Antibody variants against a halobacterial DUF7344 protein

The binder, an antibody Fv, covers a surface of helices and a C-terminal loop on a DUF7344 domain-containing protein from Halobacteria. Hydrophobic side chains, charged groups and exposed backbone all lie within its reach.

Target sequence: MMTHSLDACLRLVADQHRRRIIHHLRHEATGATTFDDLVEQIHRRASDSKNGPPQDRDKLAIQFHHTHLPKLADYGVVEFEHTTGTVRYHPDEQVEAVLDSLPGEVSLPNP

Starting design: VH: EVTLKESGPALVKPTQTLTLTCTFSGFSLSTTGASVGWIRQPPGKALEWLANISWFDIKLYNPSLKNRLTISKDTSKNQVVLTMTNMDPVDTATYYCARYEVHRFGVWGQGTMVTVSS VL: DIQMTQSPSSLSASVGDRVTITCLASEDIPGALAWYQQKPGKAPKLLIYAASNLQSGVPSRFSGSGSGTDYTLTISSLQPEDFATYYCQQSMSAPDTFGGGTKVEIK

This is the structural model for those sequences.
């Protein structure tokens, strides 16, 4: 059993993109999706925002691949299979309890 | 059974600071799973969210009011306190506290009417 | 901020009528929507959460549907105790915002 401190959990979910990734994966019926689908769905949501600037899908994909999915994987809430592009969700009780206490896309204050 | 009750002054003069206390029972903010929020409603108008405080002590404020609001908790007393500075007649409203869980306000206090006038 | 636009602002209906209230979000809120009922002089009461889930103790004549930006509360057969004001609320992005309300009055 991997156990993480509350501080580690809060650092993990402080980033808006990581919260969006977790929220999307939690609501997938199979608990998994592809990297391309994940990027597409989150990019589409950002593009639907009336007040948001256009987001570069390729830049978002780079951030997911090099930063967000590795951090989520290191924590143990996702498994990313590079050869298939599969992103699989592994529920964590503390992460879900924290997110359930917050709005889905809340900006968290810095320590 | 979860209950919440608001307490504080019914009348506040302009420029004064309002302090409201939410006393609750049936749950704790020292354990996983809940937040307490404050919502207000001017007479005849819509609900407006003010602030939340979580069981892990993260505080969230409505950005339009962030410089005027302070939220804190005393988990040993099952209390949450909201302070709002520089009150104005437009702040006249019924103030509610409510338990926030899983993205909704599931249980509300009865509310307390606060009138701001000279 | 995500703006919630409710319509209609008021309606008159008879007991037994089917009532439909809509709520439009200014941005996608993938099911992060709750509905509340408020009677005069009382606190709001949660009816529906996560767009379509009925809160415990709420009569089955209440239902919620919708996705994306468009959401609907339906009362399948209006009862005398249902005359109230109804509010939607999004919880996708802080600040949590409420619709302007829909007042349901007896005809």
């Amino acid at each position: 059993m991997m156990t993480h401190s509350l501080d580690a959990c809060l650092r993990l979910v402080a980033d808006q993109h990581r919260r969006r990734i977790i929220h999307h994966l939690r609501h997938e019926a199979t608990g998994a999706t592809t990297f391309d689908d994940l990027v597409e769905q989150i990019h589409r949501r950002a593009s639907d925002s009336k007040n948001g600037p256009p987001q570069d899908r390729d830049k978002l994909a780079i951030q997911f691949h090099h930063t967000h999915l590795p951090k989520l994987a290191d924590y143990g809430v996702v498994e990313f299979e590079h050869t298939t592009g599969t992103v699989r969700y592994h529920p964590d009780e503390q992460v879900e309890a924290v997110l359930d206490s917050l709005p889905g896309e809340v900006s968290l204050p810095n320590p | 059974e979860v209950t919440l009750k608001e307490s504080g002054p019914a009348l506040v003069k302009p420029t004064q600071t309002l302090t409201l206390t939410c006393t609750f029972s049936g749950f704790s903010l020292s354990t996983t799973g809940a937040s307490v929020g404050w919502i207000r409603q001017p007479p005849g108008k819509a609900l407006e969210w003010l602030a939340n405080i979580s069981w892990f002590d993260i505080k969230l404020y409505n950005p339009s009011l962030k410089n005027r609001l302070t939220i804190s908790k005393d988990t040993s007393k099952n209390q949450v306190v909201l302070t709002m500075t520089n009150m104005d007649p437009v702040d006249t409203a019924t103030y509610y506290c409510a338990r926030y869980e899983v993205h909704r306000f599931g249980v509300w206090g009865q509310g307390t009417m606060v009138t701001v006038s000279s | 901020d995500i703006q919630m636009t409710q319509s209609p602002s008021s309606l008159s209906a008879s007991v037994g009528d089917r009532v439909t209230i809509t709520c439009l979000a200014s941005e996608d809120i993938p099911g992060a929507l709750a509905w509340y009922q408020q009677k005069p002089g009382k606190a709001p009461k949660l009816l529906i959460y996560a767009a379509s889930n009925l809160q415990s103790g709420v009569p089955s004549r209440f239902s919620g549907s919708g996705s994306g930006t468009d959401y609907t509360l339906t009362i399948s057969s209006l009862q005398p105790e249902d005359f109230a004001t109804y509010y939607c609320q999004q919880s996708m992005s802080a600040p949590d915002t409420f619709g302007g309300g829909t007042k349901v009055e007896i005809k």

All structures are computed, and every effect reported rests on a model's assessment of the interface, with nothing measured. H: and L: mark the binder's heavy and light chains, and residues without a prefix are the target's. Numbering is sequential along each chain. Each mutant is made from and compared with the reference, the best design so far.

Q: H:Val102, in CDR-H3, lies against Asp100, and their backbones share a hydrogen bond. True or false: H:V102K weakens predicted binding.

A: False. Predicted binding is stronger, and this mutant becomes the reference. Lysine keeps the same contacts, so they do not explain the gain. Elsewhere, H:Trp49 and H:Pro63 reach Pro109, and L:Asp28 forms a salt bridge with Arg45.

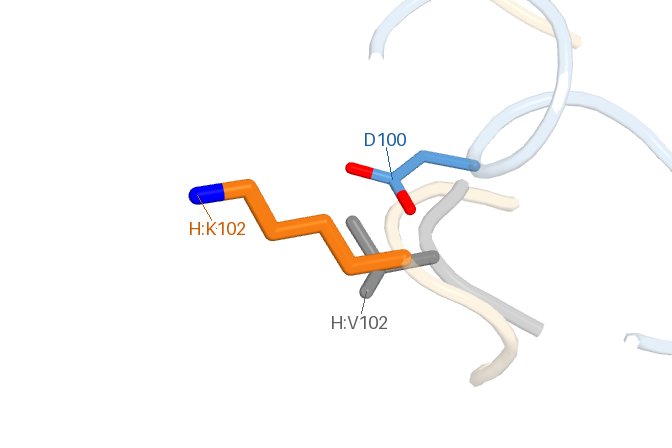
H:V102K beside Asp100, with the old side chain gray, the new one orange and the target blue. Here and below, any dashes link polar atoms that lie close in one sampled model; the text counts only contacts that most of the models share.

Q: L:Ala94, in CDR-L3, touches Pro103, Leu108 and Pro109 and pairs backbones with Ser107. Would L:A94R be expected to bind less well?

A: Yes, far weaker binding is expected, and the model cannot place the binder reliably. A long, charged arginine probably fits poorly among these nonpolar neighbours.

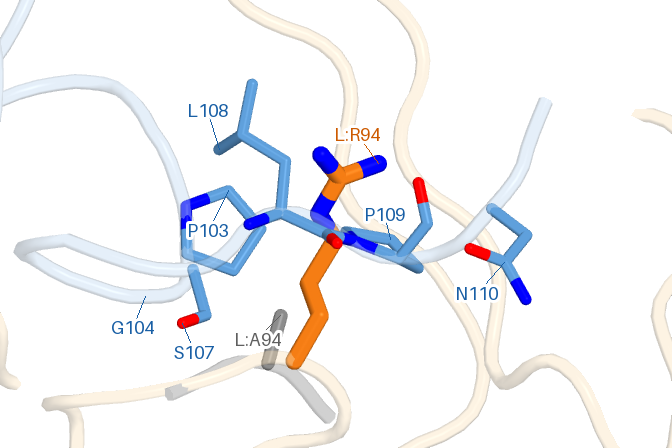
L:A94R laid onto the reference pose, near Pro103, Ser107, Leu108 and Pro109.

Q: H:Phe56 contacts Leu10, Val98 and Leu102. H:His103 touches Asp100 and Glu105 and hydrogen-bonds to the backbone of Leu99 and Leu102. L:Met92 meets His23 and Val106 and pairs backbones with Glu105 and Val106. Any predicted binding benefit from H:F56E + H:H103Y + L:M92W?

A: None. The set is a large predicted liability and yields no trustworthy pose. Putting glutamate into a hydrophobic patch is a plausible cause, but this mutant cannot separate the changes.

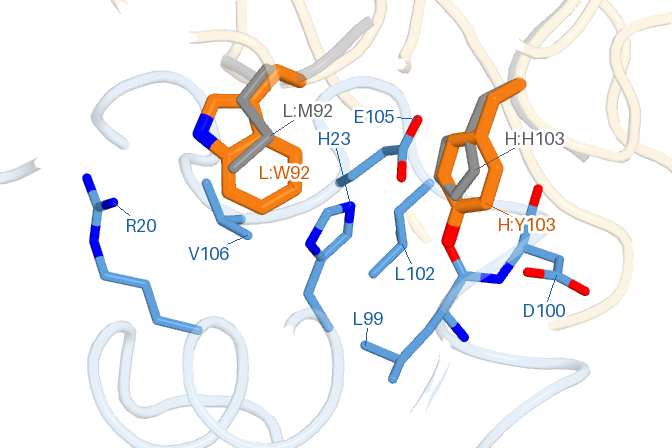
H:H103Y and L:M92W laid onto the reference pose, near His23, Asp100, Glu105 and Val106.

Q: H:Tyr100 lies along Ser101, Leu102 and Pro103, H:Lys102 holds Asp100, and L:Asp96 touches Pro103 and bonds to the Gly104 backbone. True or false: H:Y100P + H:K102N + L:D96S weakens modelled binding.

A: True, modelled binding is weaker. Proline makes no lasting contact, asparagine touches Asp100 without the backbone bond, and serine only grazes Pro103. The cost may be shared among these losses along the target's loop.

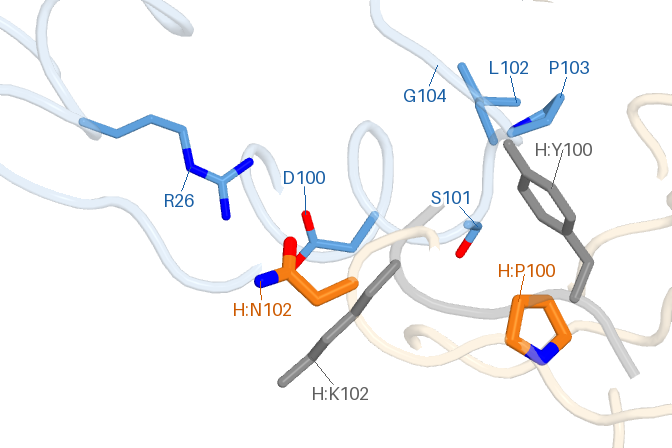
H:Y100P and H:K102N with Arg26 and the stretch from Asp100 to Gly104.

Q: H:Trp55, in CDR-H2, rests on Val98 and hydrogen-bonds to Ser101. Would H:W55Q be expected to bind more poorly?

A: Yes, weaker binding is predicted. Glutamine finds no stable partner, and neighbouring H:Phe56 loses Leu10. A broad aromatic ring probably covers this nonpolar helix surface better than a flexible amide can.

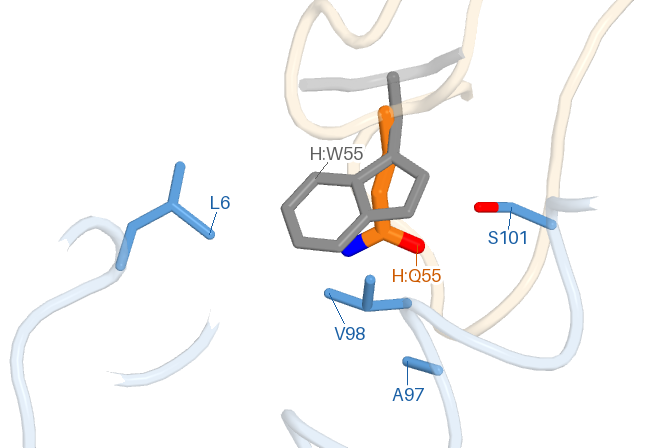
H:W55Q with Leu6, Ala97, Val98 and Ser101.

Q: H:Gly33 and H:Lys102 bond through their backbones to Ser101 and Asp100 respectively, while L:Pro30 touches Glu28. Any benefit from H:G33L + H:K102R + L:P30D?

A: None, and modelled binding falls. Leucine adds contact with Ala97, arginine keeps Asp100, and aspartate forms a salt bridge with Arg45. However, H:Trp49 and H:Asn52 come off Pro103, which may outweigh those additions.

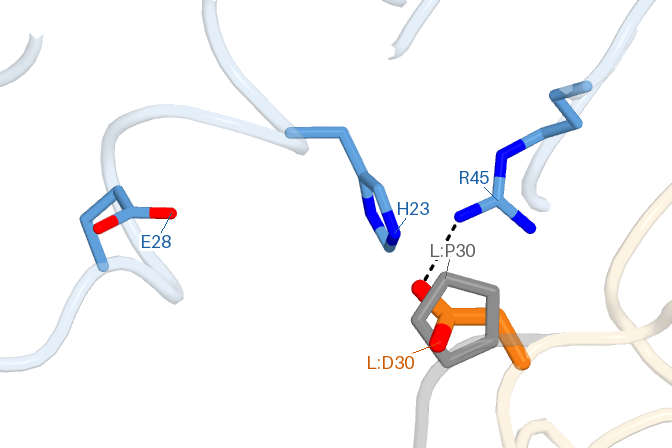
L:P30D with His23, Glu28 and Arg45.

Q: H:Thr32, in CDR-H1, only brushes Ala97. True or false: H:T32A is predicted to make a weaker binder.

A: False. It is predicted to bind more strongly and joins H:V102K in the reference. Alanine also just brushes Ala97, and H:Gly33 loses its bond to Ser101, so the contacts leave the improvement unexplained.

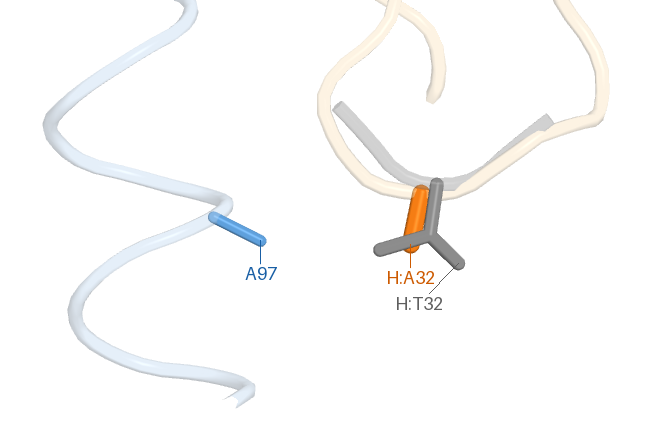
H:T32A beside Ala97.

Q: Next door, H:Gly33 now sits at the fringe of Ala97 and Ser101. Should H:G33L be expected to bind less well?

A: Yes, computed binding is weaker. Leucine presses against Ala97 and its backbone bonds to Ser101, but H:Ser35 loses its packing against Ser101. A side chain here may disturb how the rest of CDR-H1 sits.

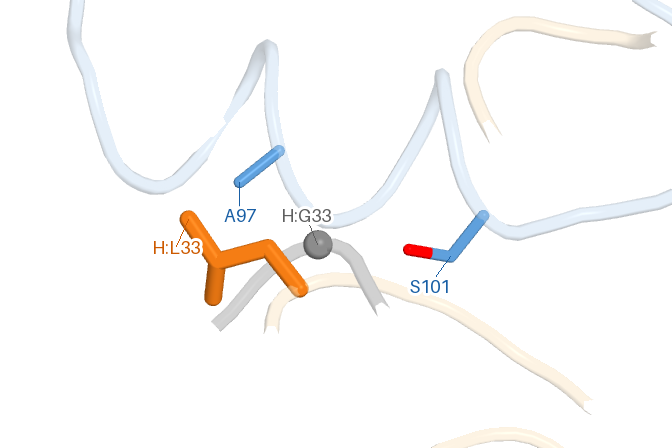
H:G33L with Ala97 and Ser101.

Q: L:Pro30 leans on Arg45, L:Ala32 grazes Glu105, and L:Met92 touches His23 and Val106 while making its backbone bonds. Any benefit from L:P30W + L:A32F + L:M92W?

A: No, the combination is a predicted liability. L:Trp30 keeps Arg45 and L:Phe32 reaches His23, but L:Trp92 retains only the packing against Val106, without the backbone bonds. Together the large rings may crowd the target's loop away from CDR-L3.

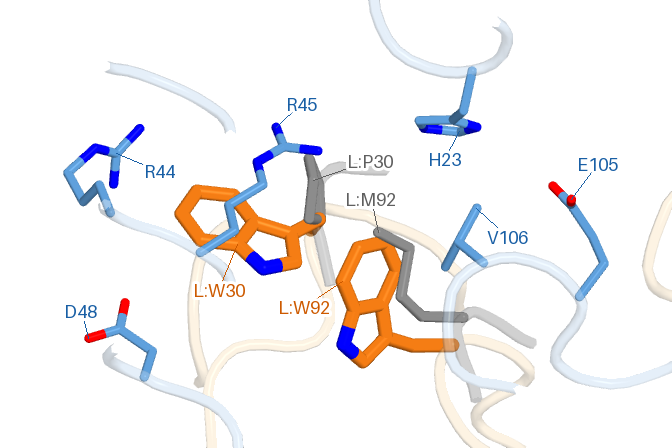
L:M92W and L:P30W with His23, Arg45, Glu105 and Val106.

Q: H:Tyr100, in CDR-H3, spans Ser101, Leu102 and Pro103. True or false: H:Y100W weakens computed binding.

A: False; predicted binding barely shifts, and the reference keeps tyrosine. Tryptophan covers the same residues and adds a hydrogen bond to the Asp100 backbone, while H:Trp55 loses Val98 and Ser101. Either ring seems to serve, with gains and losses perhaps cancelling.

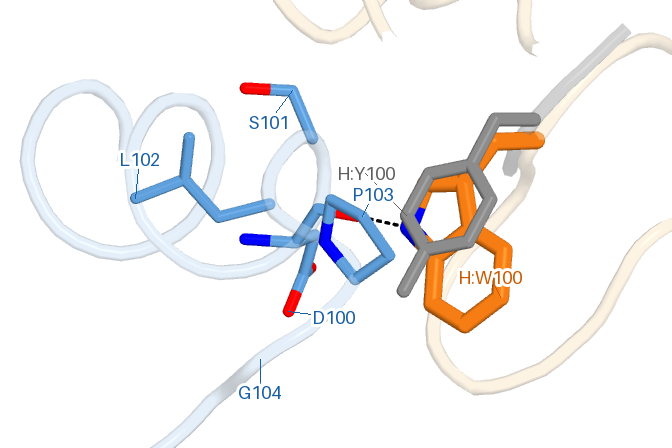
H:Y100W along the stretch from Asp100 to Gly104.

Q: H:Asn52 sits against Pro103, H:Tyr61 scarcely reaches Pro109, and L:Pro30 contacts Arg45. Would H:N52Q + H:Y61F + L:P30T be expected to bind less well than the reference?

A: Yes, that is the prediction. Glutamine trades Pro103 for a bond to the Ser101 backbone, and the other new residues make no consistent contact. H:Trp49 also leaves Pro103, so poorer enclosure of that proline may contribute, though no single change can be blamed.

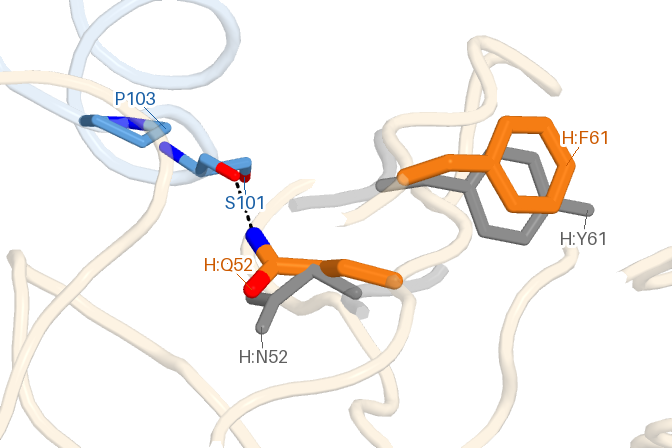
H:N52Q and H:Y61F with Ser101 and Pro103.

Q: H:Glu101 grazes Asp100. H:His103 touches Asp100 and Glu105 and bonds to the backbone of Leu99 and Leu102. L:Ala94 bonds to Ser107 amid Pro103, Leu108 and Pro109. Any benefit from H:E101R + H:H103Y + L:A94N?

A: Yes, a predicted benefit, and all three changes enter the reference. Tyrosine lies against His23 and His27 and hydrogen-bonds to His23 and Glu105, linking a target helix to the C-terminal segment. Asparagine keeps Ser107 and Leu108. Arginine still only grazes Asp100, though its charge may suit that acidic neighbour. This mutant alone cannot divide the credit.

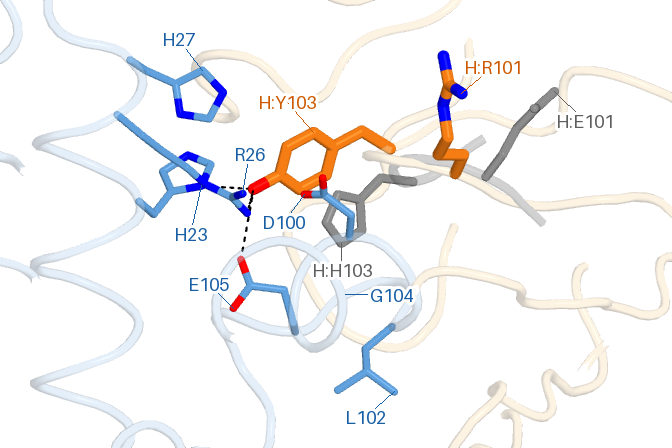
H:H103Y and H:E101R with His23, His27, Asp100 and Glu105.

Q: H:Tyr103 now engages His23, His27 and Glu105. True or false: the reversal H:Y103H weakens modelled binding.

A: True, and the predicted loss is large. Histidine makes only a hydrogen bond to the Leu102 backbone. This isolates the tyrosine as important in the current reference, probably because its longer, hydroxyl-tipped side chain reaches partners that histidine misses.

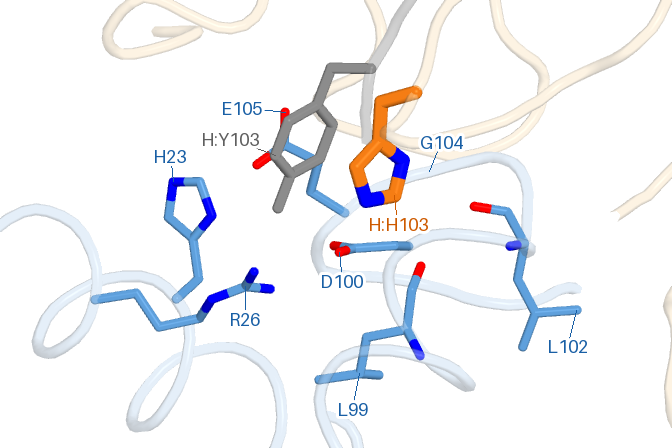
H:Y103H with His23, Leu102 and Glu105.

Q: H:Gly33 skims Ala97 and Ser101, L:Glu27 touches Ser49, and L:Gly31 just reaches His27. Would H:G33S + L:E27A + L:G31K be expected to bind less well?

A: Yes, weaker binding is expected. Serine meets Ala97, while neither new light-chain residue holds on to the target. H:Arg101 gains a salt bridge with Asp100, but H:Trp49 and H:Asn52 lose Pro103. As with H:G33L, H:Ser35 loses packing against Ser101, hinting again that glycine fits best.

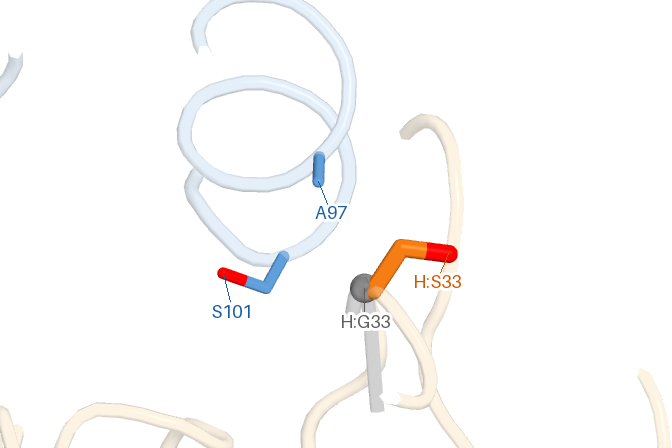
H:G33S with Ala97 and Ser101.

Q: L:Met92, in CDR-L3, contacts His23 and Val106. Any benefit from L:M92W by itself?

A: None. It lowers predicted binding. Tryptophan keeps both partners and adds a backbone bond to Ser107, but H:Tyr103 loses its bond to Glu105. The rigid ring may disrupt a junction that flexible methionine accommodates.

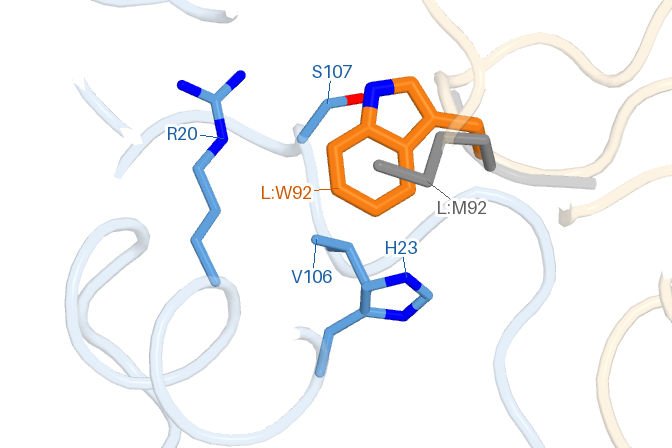
L:M92W with Arg20, His23, Val106 and Ser107.

Q: L:Pro30 touches Arg45 and bonds through its backbone to His23, L:Met92 meets His23 and Val106, and L:Asn94 holds Ser107 and Leu108. True or false: L:P30W + L:M92W + L:N94A weakens predicted binding.

A: True, according to the model. L:Trp30 spreads over Arg20, His23, Ile42 and Arg45, L:Trp92 reaches Arg20 and His23, and alanine touches Val106. Yet H:Tyr103 again loses its bond to Glu105, suggesting that added surface does not make up for disturbed contacts nearby.

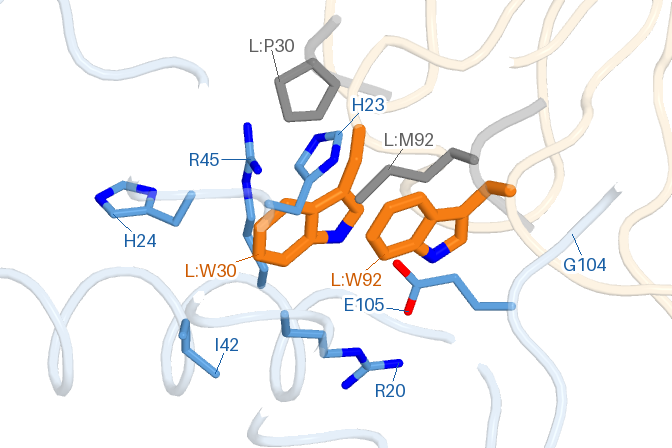
L:M92W and L:P30W with Arg20, His23, Ile42, Arg45 and Glu105.

Q: L:Ala32, in CDR-L1, has no regular contact with the target. Would L:A32F be expected to bind more poorly?

A: Yes, far weaker binding is predicted. Phenylalanine meets Gly104 and the binder shifts, with H:Trp49 and H:Asn52 leaving Pro103 and H:Ser35 losing packing against Ser101. The ring probably acts as a wedge where there is little spare room.

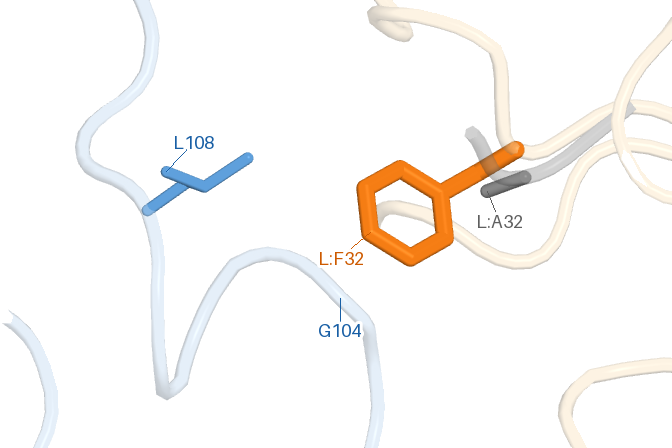
L:A32F near Gly104 and Leu108, with the reference binder laid onto the new pose.

The best design overall carries H:T32A + H:E101R + H:V102K + H:H103Y + L:A94N. It is predicted to bind far better than the start, and its interface is modelled with confidence.

Final design: VH: EVTLKESGPALVKPTQTLTLTCTFSGFSLSTAGASVGWIRQPPGKALEWLANISWFDIKLYNPSLKNRLTISKDTSKNQVVLTMTNMDPVDTATYYCARYRKYRFGVWGQGTMVTVSS VL: DIQMTQSPSSLSASVGDRVTITCLASEDIPGALAWYQQKPGKAPKLLIYAASNLQSGVPSRFSGSGSGTDYTLTISSLQPEDFATYYCQQSMSNPDTFGGGTKVEIK

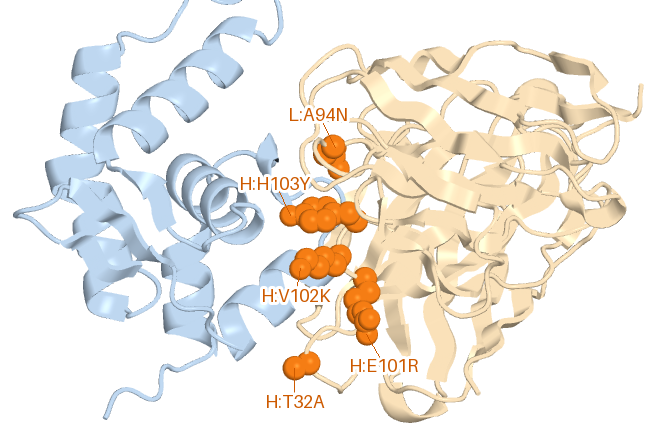
The whole final complex, with the target pale blue, the binder pale orange and side chains that differ from the start as orange spheres.

Q: What does this target want from a binder?

A: The predictions favor a close fit around the stretch from Asp100 to Leu108. An aromatic ring at H:100, tyrosine or tryptophan, lies along it, H:Ser35 holds Ser101, and H:Trp49 and H:Asn52 sit against Pro103. Hydrogen bonds from L:Ser91 and L:Asp96 secure Gly104, and those from L:Ser93 and L:Asn94 secure Ser107.

Beside this stretch, they favor the aromatic H:Trp55 and H:Phe56 over the hydrophobic patch of Leu6, Leu10, Val98 and Leu102, and tyrosine at H:103 to join His23 and His27 to Glu105. Lysine at H:102 and alanine at H:32 each improve predicted binding for reasons the contacts leave open. The separate value of H:Arg101 and L:Asn94 is untested.

The predictions argue against glutamine at H:55 and against bulk in tight places: leucine at H:33, phenylalanine at L:32, tryptophan at L:92 and arginine at L:94. Extra contacts tend not to help when they come with a looser hold on Pro103 or the loss of the bond between H:Tyr103 and Glu105.